# Antibody recognition of a Rhodohalobacter DUF1499 protein

The target is a DUF1499 domain-containing protein from Rhodohalobacter sp.

Target sequence: MAVYFPLQGSQTSDIPSNPQMHPDIEECPDSPNCIVVSKRFETEADQLYEFLEKAIADLNPHESEADLSELKIKSVFKIPLFGFKDDVLAIVEADGANSVVHIKSSSRVGYSDLGVNRRRVKKIFRKLESYLIVLNNSD

Starting antibody Fv, numbered sequentially along each chain: VH: EVQLVESGGGLVQPGGSLRLSCAASGFTTPIKSLHWVRQAPGKGLEWVAYINTVWGKTSYADSVKGRFTISADTSKNTAYLQMNSLRAEDTAVYYCARNNVGGFGYFAYWGQGTLVTVSS VL: DIQMTQSPSSLSASVGDRVTITCRASQSITYRLAWYQQKPGKAPKLLIYSAIFLQSGVPSRFSGSRSGTDFTLTISSLQPEDFATYYCQQYFKDIKTFGQGTKVEIK

Every structure and binding outcome here comes from computation, not experiment.

## 1. Heavy-chain N52→R / light-chain Y31→S

Should N52→R/Y31→S be made, recognition of the target is predicted to deteriorate sharply. Heavy-chain N52, in CDR-H2, hydrogen-bonds to target E65 and the A66 backbone, while light-chain Y31, in CDR-L1, rests against target Q47 and L135. The variant has no reliable modelled placement. Arginine may be too long, or serine too small, but their effects cannot be separated.

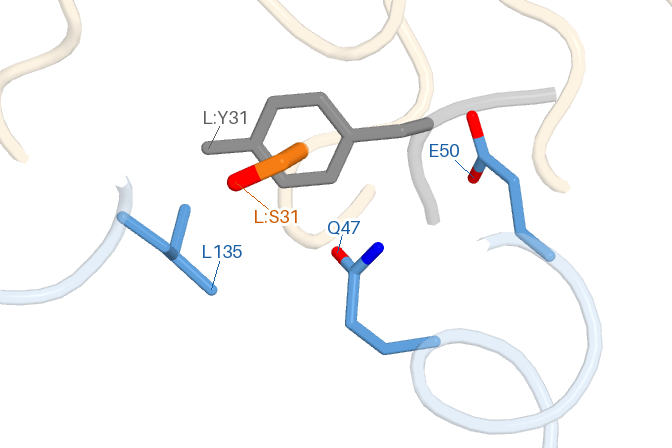
Light-chain Y31→S, with the old side chain gray, the new one orange, and target Q47, E50 and L135 blue. The close-ups each come from a single predicted structure, whose polar contacts are dashed; the text goes by what most predictions agree on, which may be fewer bonds.

## 2. Heavy-chain W55→I

Per the model, W55→I probably impairs recognition severely. This CDR-H2 tryptophan lies across target strand residues E65–D67 and K72–K74 and hydrogen-bonds to the E65 backbone. Isoleucine has neither the broad ring nor its hydrogen-bond donor, which may explain why no dependable complex emerges.

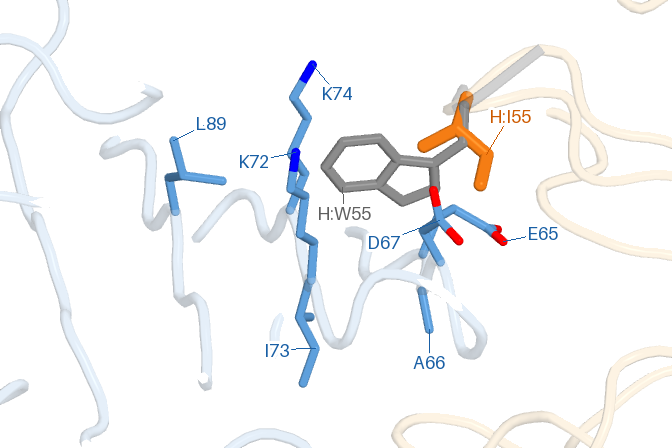
Heavy-chain W55→I laid onto the earlier design's pose, near target E65–D67, K72–K74 and L89.

## 3. Light-chain Y49→L

From what the model says, Y49→L likely has little effect on binding. The framework tyrosine leans against target K54, whereas leucine finds no lasting partner. That contact appears dispensable, and the starting design remains the current lead.

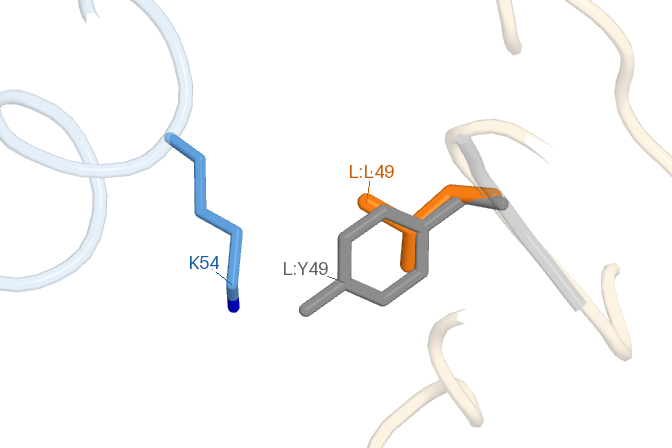
Light-chain Y49→L beside target K54.

## 4. Heavy-chain K57→I

Relative to the current lead, K57→I makes the predicted interaction much weaker. This CDR-H2 lysine forms a salt bridge with target D67 and a hydrogen bond with target S69. Isoleucine can supply neither, a plausible reason why the model cannot place the variant with confidence.

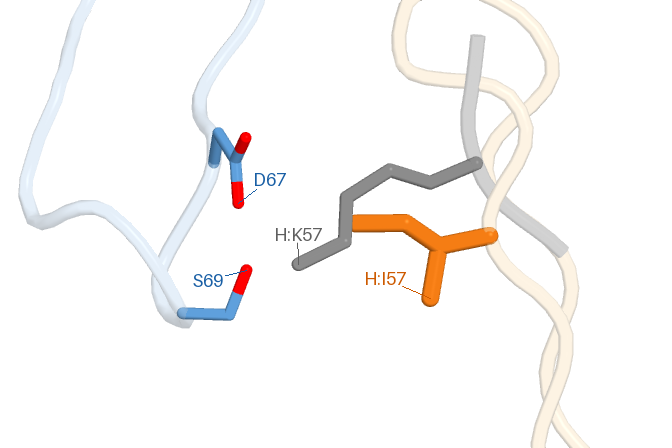
Heavy-chain K57→I near target D67 and S69.

## 5. Heavy-chain G102→M

For G102→M, the computed verdict is a severely impaired binder, with no settled binding geometry. The CDR-H3 glycine only grazes target E53, A57 and S64. Sparse contact need not mean spare room: methionine may crowd the target or disfavor a loop shape that glycine allows.

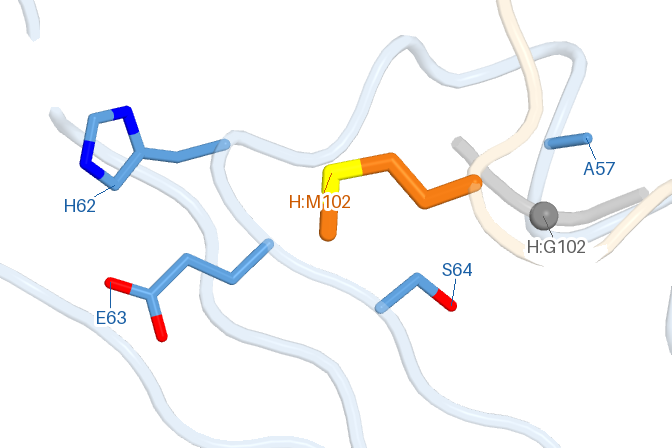
Heavy-chain G102→M near target A57 and H62–S64.

## 6. Heavy-chain K57→D / G102→M

Should K57→D/G102→M be made, recognition is expected to fall steeply, and the modelled placement is again unreliable. Aspartate replaces the salt-bridging lysine with a charge that should repel target D67. However, G102→M is highly damaging alone, so the cost of the charge reversal is unknown.

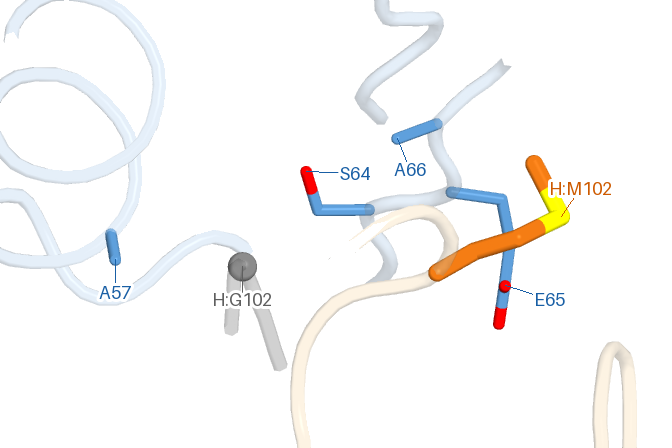
Heavy-chain G102→M laid onto the earlier design's pose, near target A57 and S64–A66.

## 7. Light-chain D94→S

Per the model, D94→S probably impairs recognition. The CDR-L3 aspartate merely brushes target L68 and S69, and serine makes no persistent contact. Elsewhere, contacts are gained, including a salt bridge from heavy-chain K57 to target E70. These changes do not explain the decline.

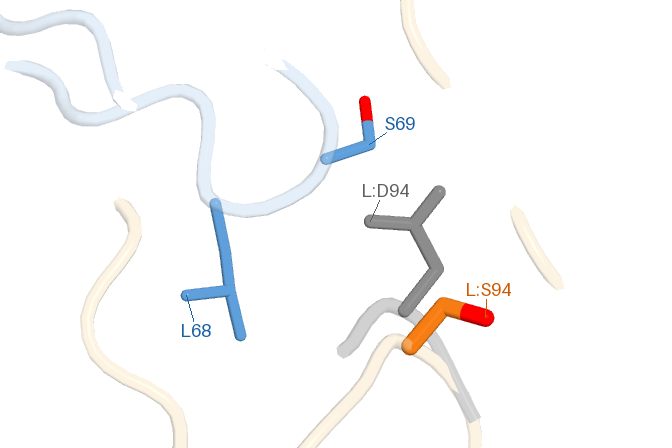
Light-chain D94→S beside target L68 and S69.

## 8. Heavy-chain N52→K / light-chain T30→Q

From what the model says, N52→K/T30→Q likely diminishes binding greatly, leaving no trustworthy complex. Lysine could in principle pair with target E65, but may overshoot the spacing that suits asparagine. Glutamine also lengthens the CDR-L1 side chain that touches target D46. Either mutation could be responsible.

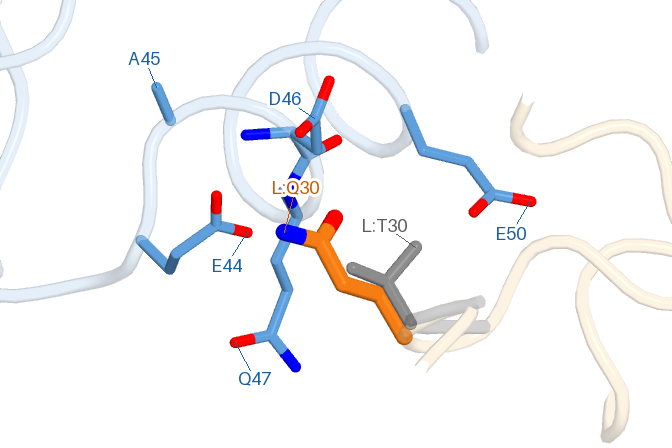
Light-chain T30→Q laid onto the earlier design's pose, near target E44–Q47 and E50.

## 9. Light-chain S50→T

Relative to the current lead, S50→T makes the predicted interaction stronger. The CDR-L2 serine hydrogen-bonds to target E50, yet threonine has no steady contact of its own. Instead, light-chain T30 and the light-chain Y31 backbone gain hydrogen bonds to E50, while light-chain Y91 loses its bond. Heavy-chain W55 also reaches target L89.

The added methyl group may act indirectly, reseating the light chain against this helix. The variant becomes the current lead.

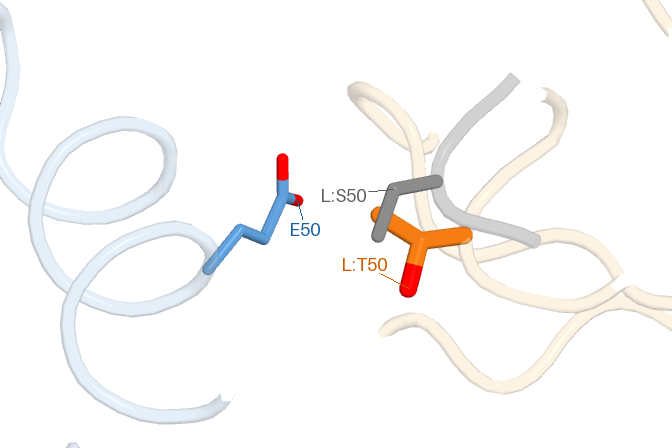
Light-chain S50→T beside target E50.

## 10. Heavy-chain N52→F / light-chain Y31→V

For N52→F/Y31→V, the computed verdict is a far poorer binder whose placement is uncertain. Phenylalanine cannot reproduce the asparagine's hydrogen bonds to target E65 and A66, and valine has less reach toward target Q47 than tyrosine. Larger residues at heavy-chain 52 have consistently fared badly, though always alongside another mutation.

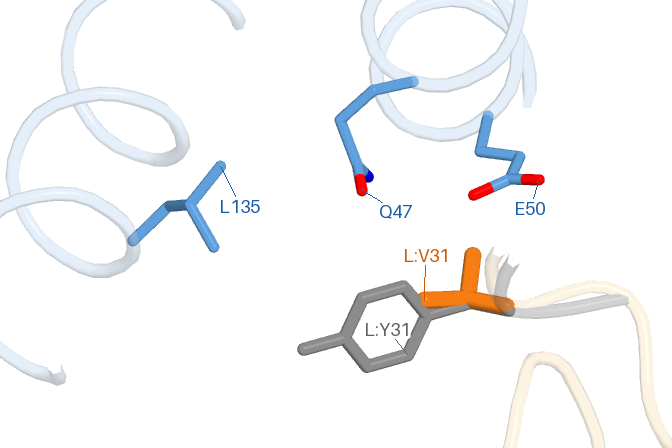
Light-chain Y31→V laid onto the earlier design's pose, near target Q47, E50 and L135.

## 11. Heavy-chain V101→L / light-chain F92→A

Should V101→L/F92→A be made, recognition is predicted to deteriorate. In CDR-H3, valine touches target P61 and E63, while leucine spans A57, P61 and S64. In CDR-L3, alanine gives up phenylalanine's contact with target D46 and only skims L68. Heavy-chain F104 also loses target S64 and E65. These losses may outweigh leucine's reach, but neither mutation is tested alone.

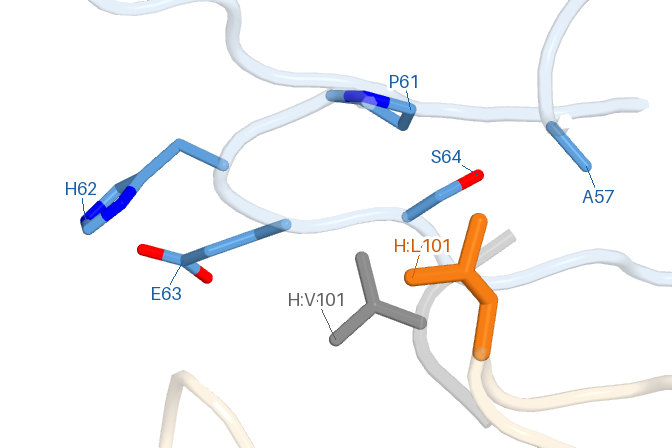
Heavy-chain V101→L near target A57 and P61–S64.

## 12. Heavy-chain F104→V

Per the model, F104→V probably leaves recognition about intact. The CDR-H3 phenylalanine touches target E53, S64–A66 and I73, and valine retains only E53. Heavy-chain V101 meanwhile picks up target A57 and S64, perhaps compensating. The ring seems less important than its footprint suggests. The mutation is not kept.

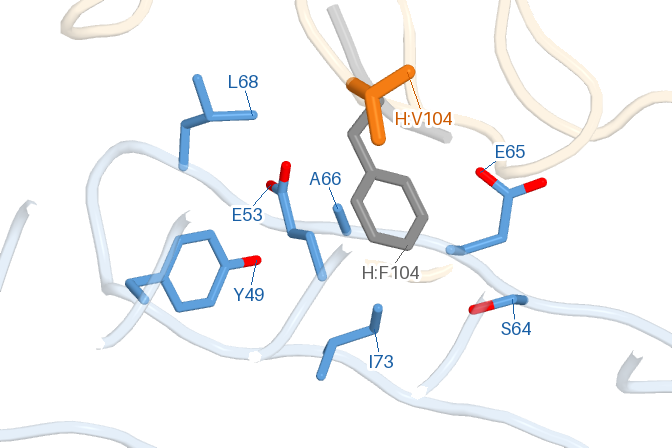
Heavy-chain F104→V among target Y49, E53, S64–A66, L68 and I73.

## 13. Heavy-chain K57→P / light-chain F92→M

From what the model says, K57→P/F92→M likely diminishes binding. Methionine preserves phenylalanine's contact with target D46, but proline abandons the lysine's bonds to target D67 and S69. That loss is the likelier cause, given the result for K57→I. The decline here is milder, however, so the missing lysine may not be the whole story.

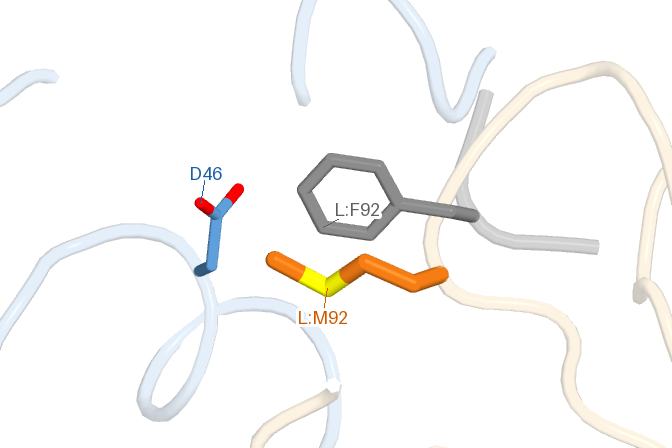
Light-chain F92→M beside target D46.

## 14. Heavy-chain V54→F / F104→E

Relative to the current lead, V54→F/F104→E makes the predicted interaction stronger. At CDR-H2 position 54, phenylalanine meets the same target residues as valine, E65 and K74, perhaps covering their aliphatic portions more fully. Glutamate at 104 sheds the old ring's contacts and sits near the like-charged target E53. Heavy-chain T29 and W55 gain hydrogen bonds to target E63 and the A66 backbone, respectively.

The gain may come despite that repulsion, although neither mutation can take sole credit. Both enter the current lead.

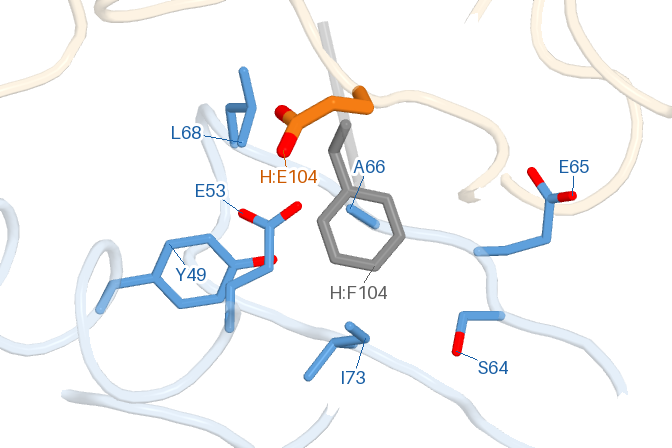
Heavy-chain F104→E among target Y49, E53, S64–A66, L68 and I73.

## 15. Heavy-chain V101→L / E104→Q

For V101→L/E104→Q, the computed verdict is an improved binder. Valine at 101 now touches only target S64, and leucine extends this to A57 and P61. Glutamine removes the negative charge beside target E53, making only light contact with E53 and A66.

Fuller packing and reduced repulsion could both contribute. Leucine also appeared in the poorer variant 11, so its value may depend on the accompanying residues. Both mutations are carried forward.

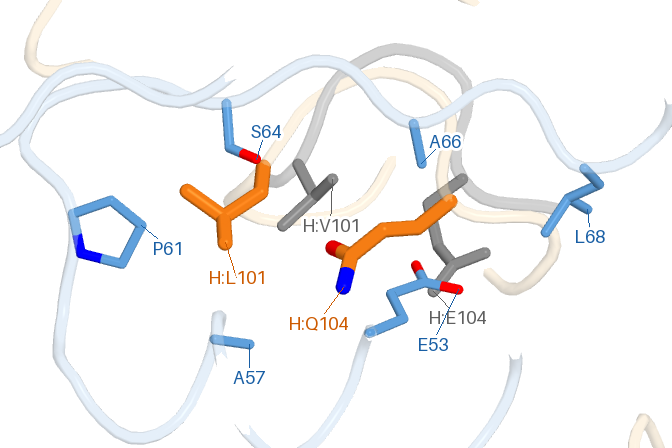
Heavy-chain V101→L/E104→Q near target E53, A57, P61, S64, A66 and L68.

## 16. Heavy-chain Q104→I

Should Q104→I be made, recognition is expected to continue essentially unaltered. Isoleucine settles against target E53, which glutamine only grazes, while the heavy-chain G103 backbone loses a hydrogen bond to target E65. The changes may offset each other. Glutamine stays in the current lead.

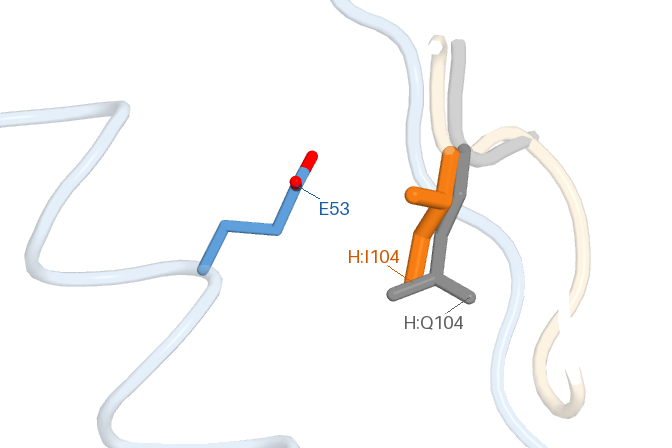
Heavy-chain Q104→I beside target E53.

## What the target wants from a binder

The best design is variant 15, carrying light-chain S50→T and heavy-chain V54→F/V101→L/F104→Q. It is predicted to bind far better than the starting antibody, with a confidently modelled interface.

Final sequence: VH: EVQLVESGGGLVQPGGSLRLSCAASGFTTPIKSLHWVRQAPGKGLEWVAYINTFWGKTSYADSVKGRFTISADTSKNTAYLQMNSLRAEDTAVYYCARNNLGGQGYFAYWGQGTLVTVSS VL: DIQMTQSPSSLSASVGDRVTITCRASQSITYRLAWYQQKPGKAPKLLIYTAIFLQSGVPSRFSGSRSGTDFTLTISSLQPEDFATYYCQQYFKDIKTFGQGTKVEIK

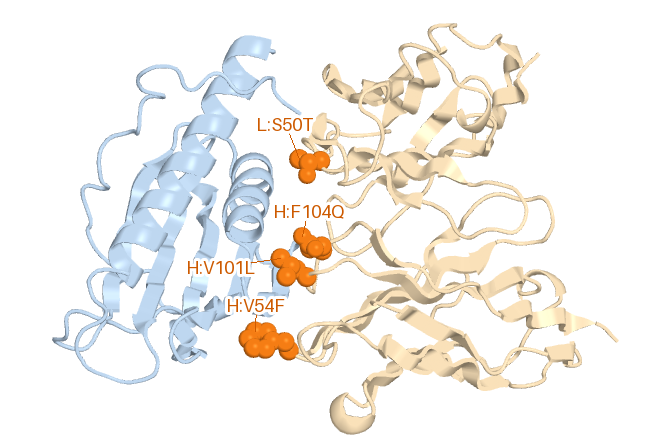
The whole final complex, with the target pale blue, the binder pale orange, and side chains that differ from the start as orange spheres.

Against the target's strands, the predictions favor heavy-chain W55 as a broad aromatic anchor and K57 as a positive partner for target D67. Compact, polar heavy-chain S33 and N52 hydrogen-bond to target E65, while heavy-chain K32 pairs with target E63. Heavy-chain G102 is best left as glycine, its backbone bonding to target S64 and A66 in the final model.

Aromatic heavy-chain F54 and aliphatic L101 belong to the preferred combination, though neither is tested alone. Heavy-chain 104 is permissive, accepting uncharged side chains of varied shape.

Against the target's helices, the predictions favor threonine at light-chain 50, which in the final model hydrogen-bonds to target E50 and touches F51. Positive light-chain R32 pairs with target D46 and E50, and K93 with D46. Aromatic light-chain Y31 and F53 cover target F51, reaching L135 and Y131 respectively. Light-chain 49 tolerates leucine, whereas light-chain D94 is preferred over serine for unclear reasons.

The predictions argue most clearly against shrinking heavy-chain W55, removing the charge of heavy-chain K57, or adding bulk at heavy-chain 102. On evidence from paired mutations only, they also discourage enlarging heavy-chain N52 or trimming light-chain Y31 and F92.